# Tuning a minibinder against a DUF5675 domain-containing protein

The target is a DUF5675 domain-containing protein from Flavobacteriaceae.

Target sequence: MRLGLYRGHFPQGTIGALYLFDEFLSFTIELPWRGNQRNISAIPDGIYALKLRYSKKFEWHLLVEGVSNRDLILFHPANDALKELEGCIAPVSSLVEVAKGYSSRKALEKILERLRPYFLEKKNVIIEFKSSHFEEIILKQKKTENNDS

Starting minibinder: DEELELFAKILVLNLAQFFRERNVPSNIRIRVDGDRFQFELSFDDPGDPKEILRDLARFLEEYLEELRKAGTRSSRRLERIADAFYDYVQERLR

Structure prediction before any mutation:
Amino acid sequence: MRLGLYRGHFPQGTIGALYLFDEFLSFTIELPWRGNQRNISAIPDGIYALKLRYSKKFEWHLLVEGVSNRDLILFHPANDALKELEGCIAPVSSLVEVAKGYSSRKALEKILERLRPYFLEKKNVIIEFKSSHFEEIILKQKKTENNDS
Amino acid sequence: DEELELFAKILVLNLAQFFRERNVPSNIRIRVDGDRFQFELSFDDPGDPKEILRDLARFLEEYLEELRKAGTRSSRRLERIADAFYDYVQERLR
């Protein structure tokens, strides 16, 4: 029910790693962080609701609700953030550069299939956007956290 | 050459995911020193480590193909690092 999106912001764009608990689901791409300005910025860190949404352009996808001063923030297919996004988030199967990946629709379909039981049971699905230590989190393997000394 | 360092990190992210999907703990480091790259790869697989390395080589072949399709200035620099890493994996398979 709770997703984590761990992000690193760069001048060229924003890279994310999407998790359901400890299960990696997808990389993501967004525009650079530009102070939450409409149409040109990644969205702020925070905890948001995710809703299932349909449109002719994107078919089934996800709506991110509750983003301050923003409207219609979606997870939708796109392989190039700078060309195709106006503040939304695109999952990608692999990264080919900071704001660009490939097989975005396949990545979205994987996410939707994984979340399907929760939407069918009408459970609340929430996502937390975090923008610190993403490299450490992305590269983290399961390990024992016994370092109190 | 900060851009090249960033592309090295992007490659590390993709490689970490390769091992994560296979539930194989790994430690991956790519250092950029001018035009040269230093690679460190270790992983804990009690099975056949050459089988994992062959899978990794196949992943890298597909990844390189996608970088060539992307065809941008940035993806060509990432392609350079990935191609060097592919050679490193092939050497370990020998």

Every structure and binding outcome here is predicted from a computed model of the interface, not measured.

## 1. I10H+L78D

The binder's Ile10, in helix 1, rests against target Leu95, while Leu78, in helix 3, meets target Val96. With I10H+L78D, predicted binding comes out far weaker than for the starting design.

The variant has no reliable bound arrangement. Putting polar side chains against these hydrophobic residues is probably costly, though the two mutations cannot be judged separately. The starting design stays.

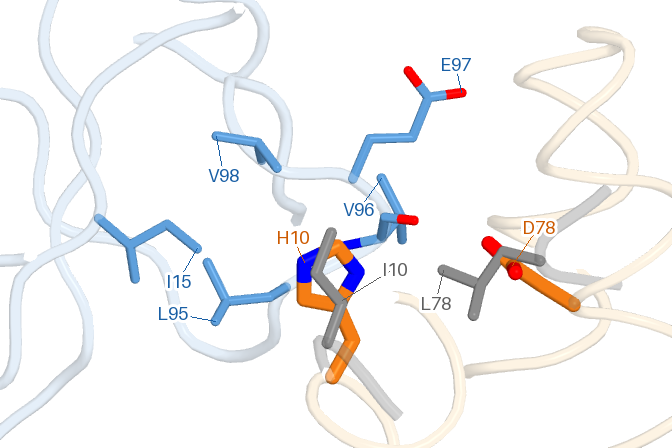
I10H+L78D near target Leu95 and Val96, with old side chains in gray, new ones in orange and target residues in blue. The close-ups each come from a single predicted structure, whose polar contacts are dashed; the description keeps to bonds found in a majority of the models.

## 2. L13K

Leu13, in the binder's first helix, touches target Phe27 and Ile138. When it becomes lysine, predicted binding worsens.

The binder shifts, and Lys13 hydrogen-bonds to target Tyr19 and lies along Phe24 and Phe27, leaving Ile138. A charged tip likely suits the original hydrophobic site poorly. The mutation is dropped.

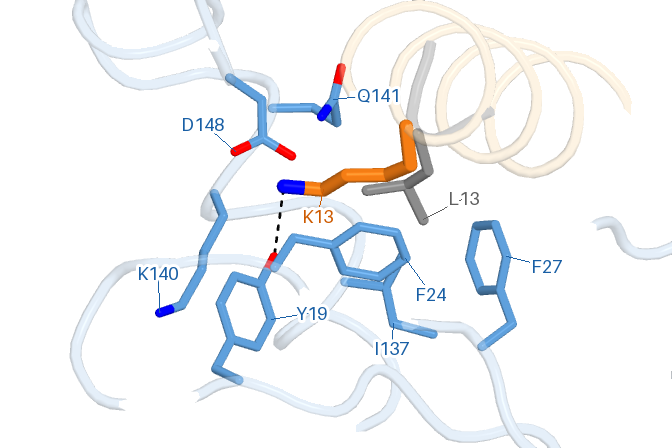
L13K with target Tyr19, Phe24 and Phe27, the old binder overlaid on the new pose.

## 3. A16N

One turn along the same helix, binder Ala16 has no consistent contact with the target. The predicted effect of A16N on binding is positive.

Asn16 rests against target Gln141 and hydrogen-bonds to it. The binder also shifts, bringing its Asn14 against target Leu95. The amide appears to reach a polar partner that alanine's methyl group cannot use. This variant becomes the best design so far.

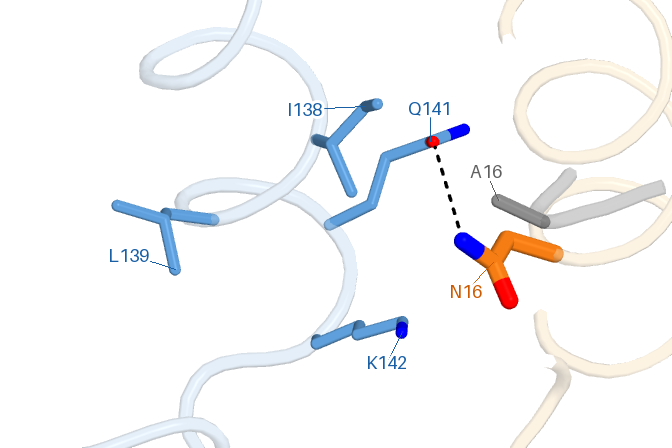
A16N beside target Ile138, Gln141 and Lys142.

## 4. E62W

Glu62, in the binder's second helix, leans on target Tyr102. The E62W variant is expected to bind much more weakly than the best design so far.

Trp62 only grazes target Ser94. Binder Tyr63 also loses its contact with target Tyr102, and binder Asn14 its contact with target Leu95. The bulky ring seems to disturb nearby packing while offering little in return, so Glu62 stays.

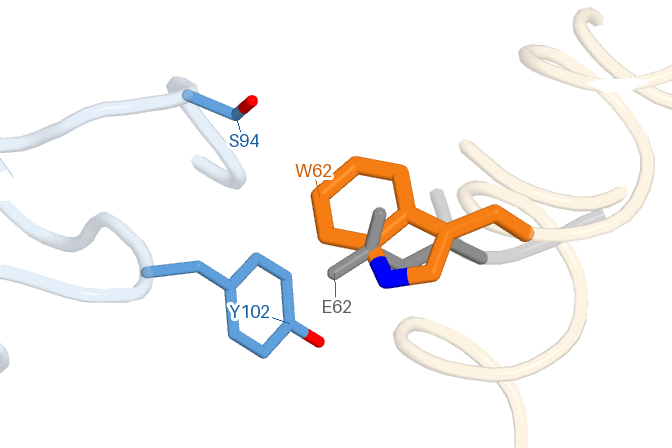
E62W with target Ser94 and Tyr102.

## 5. L6I+L13S

In helix 1, binder Leu6 touches target Phe10. Binder Leu13 sits among target Phe27, Phe134, Ile138 and Gln141, with its backbone hydrogen-bonded to Gln141. After L6I+L13S, the modeled affinity is far lower.

Ile6 merely brushes target Phe10 and Val98, and Ser13 keeps only Phe27. The binder's Lys9, Asn14 and Asn16 lose packing too. A hydroxyl in a hydrophobic site could be responsible, as could isoleucine's different branching. Neither mutation is kept.

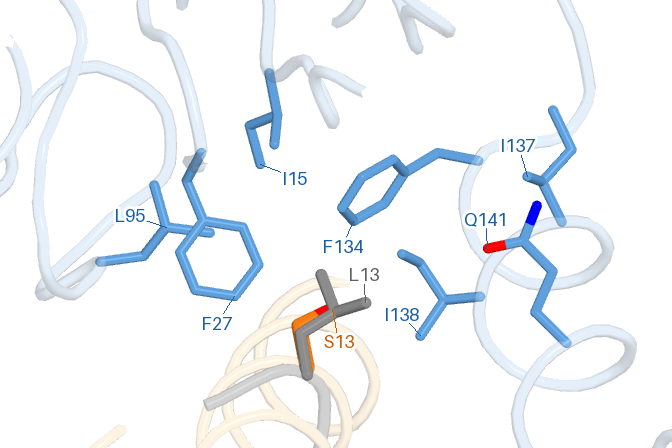
L13S among target Phe27, Phe134, Ile138 and Gln141.

## 6. K9Q+R20N

Both positions lie in helix 1. Binder Lys9 lies across target Phe134 and Ile138 and forms a salt bridge with Glu135. Binder Arg20 touches target Gln141 and hydrogen-bonds to the backbone of Asp22. With K9Q+R20N, predicted engagement of the target strengthens.

Gln9 keeps the hydrophobic contacts without the salt bridge. Asn20 hydrogen-bonds to the backbone of target Gln141 and touches Glu145, while binder Asn14 loses a contact with target Ser94. The shorter amide at position 20 may secure the helix beside Gln141, but either mutation could supply the gain. Both join A16N in the best design so far.

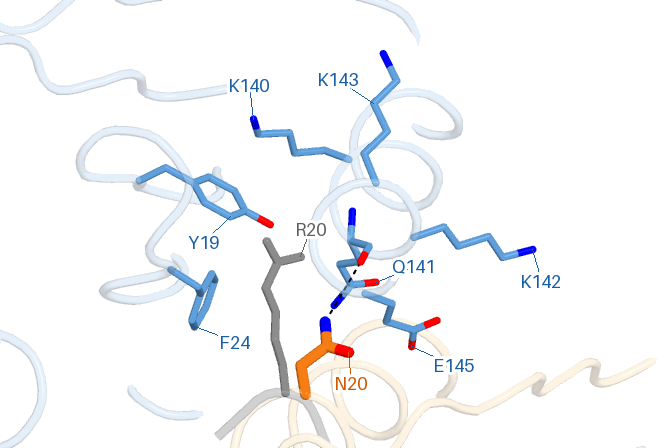
R20N near target Phe24, Gln141 and Glu145.

## 7. Q9R+I10L+N16Q+E66I

On the binder's first helix, Gln9 touches target Phe134 and Ile138, Ile10 nestles among target Ile15, Leu95, Glu97 and Val98, and Asn16 bonds to target Gln141. On helix 2, Glu66 meets target Tyr102. With these four mutations, computed binding comes out weaker than for the best design so far.

The binder shifts. Arg9 makes only glancing contacts, Leu10 settles on target Phe27 and Leu95, and Ile66 stays on Tyr102. Gln16 has no lasting partner, suggesting that the bond to target Gln141 depends on side-chain length, although the shift could also break it. The variant is set aside.

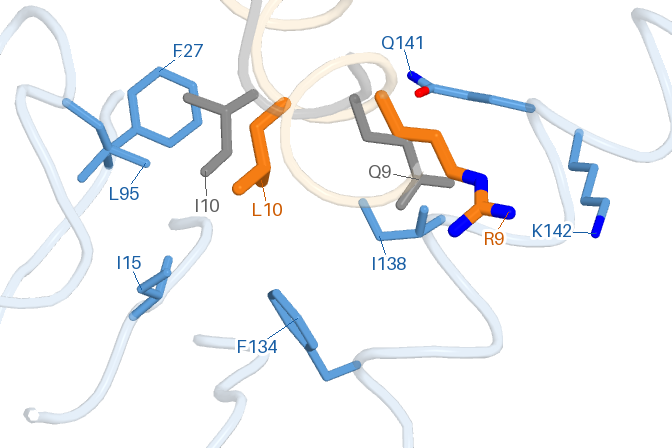
Q9R+I10L with target Phe27, Leu95, Phe134 and Ile138, the old binder overlaid on the new pose.

## 8. L13D+E62D

Binder Leu13 is now surrounded by target Phe27, Phe134, Ile137 and Ile138, whereas binder Glu62 only skims target Tyr102. When both become aspartate, predicted binding worsens sharply.

No dependable complex emerges. The likeliest cause is Asp13, since a carboxylate would have to shed water to enter a hydrophobic site, but E62D may contribute. Both are discarded.

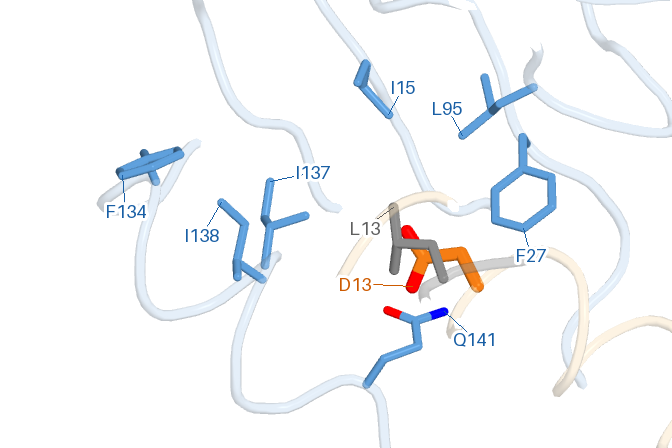
L13D with target Phe27, Phe134, Ile137 and Ile138.

## 9. Q9N+L13D+Q17E+L78A

The binder's Gln9 and Leu13 share target Phe134 and Ile138. Its Gln17, also in helix 1, lies over target Phe24 and Phe27, and its Leu78 touches target Val96. The predicted effect of these mutations on binding is strongly negative.

Again the binder cannot be placed with confidence. Acidic side chains facing aromatic rings are a plausible cause, and shortening positions 9 and 78 may cost packing as well. Nothing is carried forward.

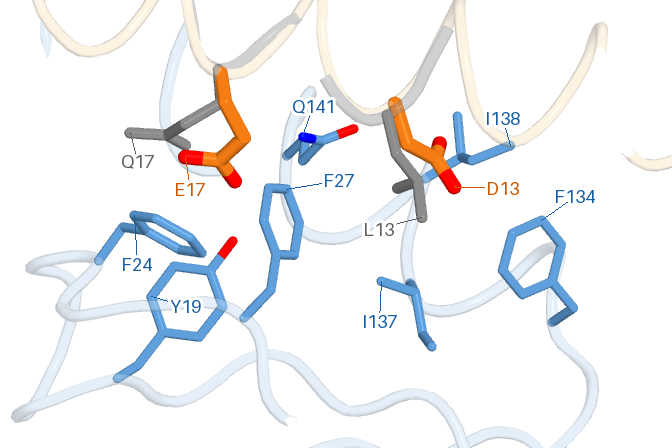
L13D+Q17E near target Phe24, Phe27 and Ile138, the variant overlaid on the earlier design's pose.

## 10. Q9N+S26Q+F59M+E66V

Binder Gln9 contacts target Phe134 and Ile138, and Ser26, in the binder's first strand, hydrogen-bonds to target Glu145. In helix 2, Phe59 brushes target Ser94 and Tyr102, and Glu66 rests on that tyrosine. This variant is expected to bind more weakly than the best design so far.

Asn9 and Val66 keep the same partners, but Gln26 and Met59 have no stable ones, and binder Tyr63 leaves target Tyr102. These losses may outweigh the gains, which include a hydrogen bond from binder Asn27 to target Lys142. The variant is not kept.

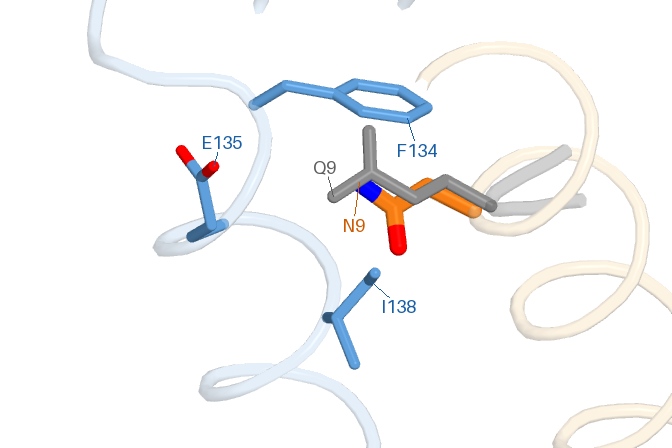
Q9N beside target Phe134, Glu135 and Ile138.

## 11. N20Y

Binder Asn20 hydrogen-bonds to the backbone of target Gln141 and touches Glu145. After N20Y, the predicted affinity is lower.

Tyr20 lies against target Phe24 instead, and the backbone of binder Leu13 also loses its bond to Gln141. New contacts, including a salt bridge from binder Glu21 to target Lys110, apparently do not compensate. This single mutation suggests that the bonds to Gln141 are worth more than an added aromatic contact. Asn20 stays.

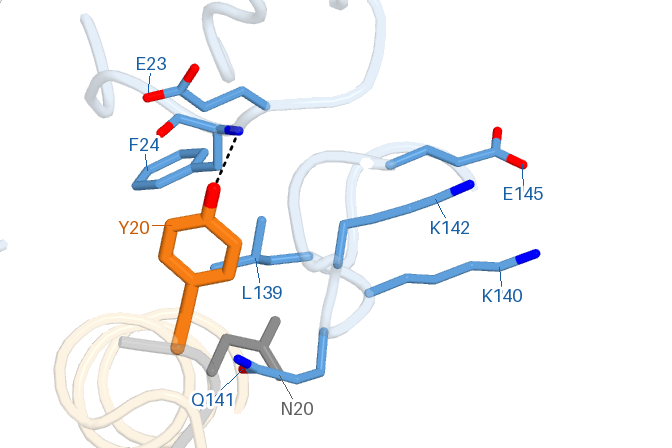
N20Y with target Phe24, Gln141 and Glu145.

## 12. L13W+N14D+Q17N+E66F

The binder's Leu13 and Gln17 cover target Phe27 and its hydrophobic neighbors. Its Asn14 hydrogen-bonds to the backbone of target Leu95, and its Glu66 touches target Tyr102. With all four replaced, modeled engagement of the target falls steeply.

The binder docks differently, with Trp13 on target Val96, Glu97 and Val98, Asp14 on target Gln12, and Phe66 on target Phe10, Pro11 and Pro32. Asn17 hardly makes contact. Tryptophan may be too large for the original site, and aspartate lacks asparagine's side-chain hydrogen-bond donor. All four are dropped.

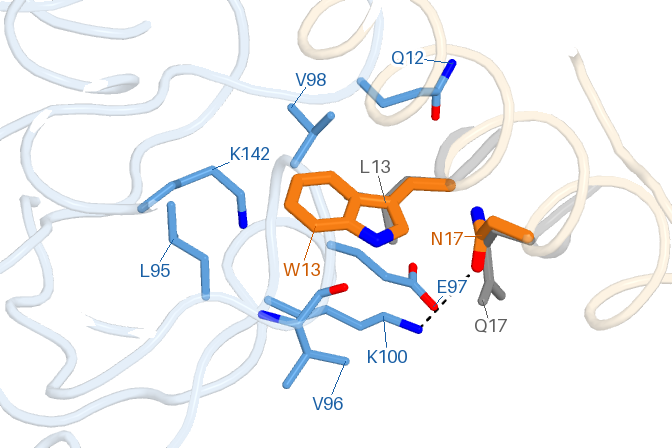
L13W+Q17N with target Val96, Glu97, Val98 and Lys100, the old binder overlaid on the new pose.

## 13. Q17M+Y63M+E66D+L67N

Binder Gln17 lies on target Phe24 and Phe27. In helix 2, Tyr63 hydrogen-bonds to the backbone of target Leu95 and shares target Tyr102 with Glu66, while Leu67 meets target Val96. With these mutations, predicted binding comes out far weaker than for the best design so far.

Met17 keeps both phenylalanines and Asp66 stays on Tyr102, adding a backbone hydrogen bond. However, Met63 disengages, Asn67 makes only faint contacts, and binder Asn16 loses its bond to target Gln141. A looser hold by helix 2 probably explains much of the decline. The variant is discarded.

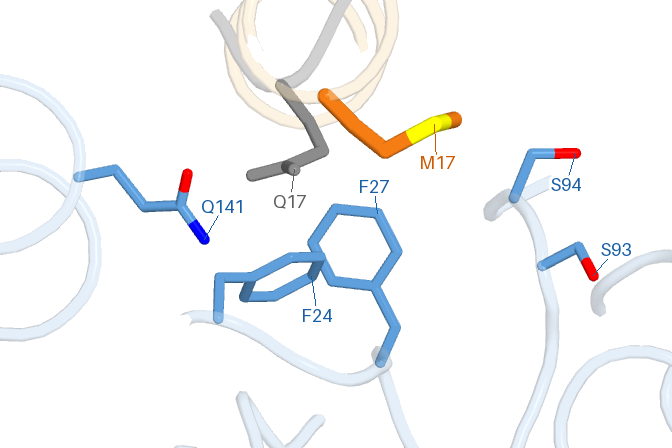
Q17M beside target Phe24 and Phe27.

## 14. I10S+Q17Y+E21K+S26T

The binder's Ile10 sits by target Ile15 and Leu95, its Gln17 covers target Phe24 and Phe27, and its Ser26 bonds to target Glu145. Glu21, in helix 1, has no regular partner. When these four change, predicted binding worsens greatly.

There is no trustworthy bound structure to inspect. As in the first variant, a polar replacement for Ile10 is a reasonable suspect, though neither variant tests it alone. The best design so far is unchanged.

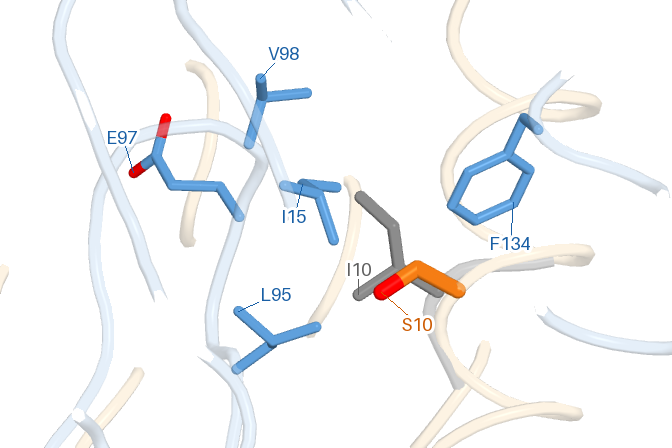
I10S among target Ile15, Leu95 and Val98, the variant overlaid on the earlier design's pose.

## 15. F7Q+L13A+I28V+E79L

Binder Leu13 contacts target Phe27, Phe134, Ile137 and Ile138. The binder's Phe7 (helix 1), Ile28 (strand 1) and Glu79 (helix 3) make no sustained target contact. The computed effect of F7Q+L13A+I28V+E79L on binding is positive.

Ala13 retains target Phe27 and the backbone bond to Gln141, and the backbone of Val28 now bonds to target Lys142. Binder Ile10 trades target Val98 for Phe134, binder Asn14 regains target Ser94, and binder Glu21 pairs with target Lys110.

Alanine is small, nonpolar and favorable in helices, so it may let helix 1 settle more snugly. No mutation can take sole credit, and contacts do not explain any role for Gln7 or Leu79, which remain off the interface. All four are carried forward.

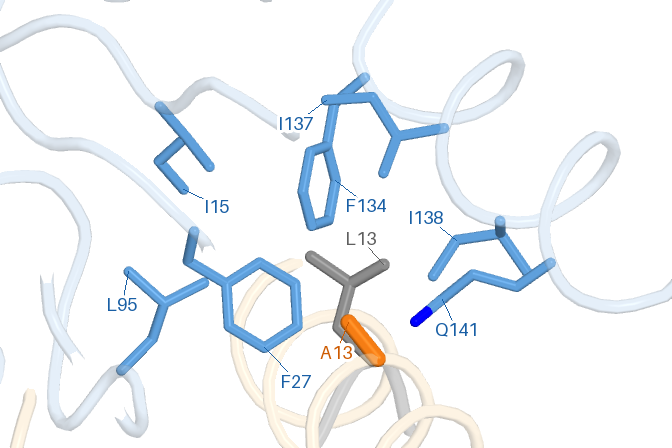
L13A among target Phe27, Phe134, Ile138 and Gln141.

## 16. A13M+Q17L+V28E+S75V

The binder's Ala13 and Gln17 share target Phe27, and the backbone of its Val28 bonds to target Lys142. Ser75, in helix 3, lightly touches target Val96 and Glu97. This variant is predicted to bind much more weakly than the best design so far.

Met13 reaches target Ile15, Phe27, Leu95, Phe134 and Ile138, Leu17 keeps target Phe24 and Phe27, and Val75 meets target Glu97. Yet Glu28 loses the Lys142 bond, and the binder's Ile10, Asn14 and Thr72 each give up a contact. Methionine may gain its packing at its neighbors' expense, but the contacts do not fully explain so large a drop. The mutations are not kept.

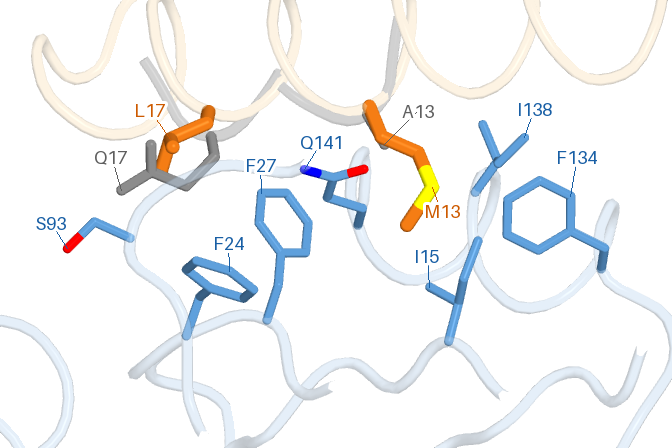
A13M+Q17L with target Ile15, Phe24, Phe27 and Phe134.

## The resulting design

The best design overall is variant 15, which carries F7Q+K9Q+L13A+A16N+R20N+I28V+E79L. Its interface is modeled with confidence, and its predicted binding is far stronger than that of the starting design.

Final sequence: DEELELQAQILVANLNQFFNERNVPSNVRIRVDGDRFQFELSFDDPGDPKEILRDLARFLEEYLEELRKAGTRSSRRLLRIADAFYDYVQERLR

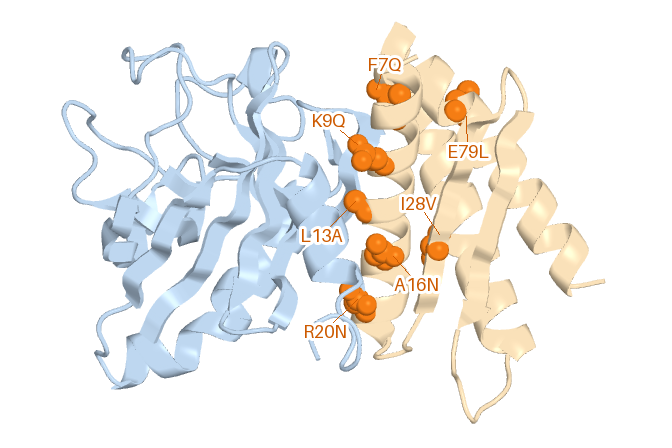
The whole final complex, with the target in pale blue, the binder in pale orange and side chains that differ from the start as orange spheres.

## What this target wants from a binder

The predictions favor a first helix that lays modestly sized nonpolar side chains on the target's hydrophobic surface: Leu6 against target Phe10 and Phe134, Ile10 against target Ile15, Leu95 and Phe134, and Ala13 against target Phe27. Leucine also serves at position 13, while every variant with a charged, polar or longer residue there fares worse, usually alongside other mutations.

Around that core, they favor neutral amides. Binder Asn16 and Asn20 hydrogen-bond to target Gln141, and single mutations support both choices. Binder Asn14 bonds to the backbone of target Leu95, while Gln9 and Gln17 lie over target aromatic rings. Binder Glu21 adds a salt bridge to target Lys110, and the backbone of binder Val28 bonds to target Lys142.

The other helices hold the target's surface from Ser94 to Tyr102. Here the favored binder keeps Tyr63 for both its ring and its hydrogen bond, Glu66 on target Tyr102, Leu67 and Leu78 on target Val96, and the loop residue Thr72 bonded to target Glu97.

The predictions argue against polar replacements at the hydrophobic contacts, large aromatics at binder positions 13, 20 and 62, and extra packing gained at the cost of the hydrogen bonds to target Gln141.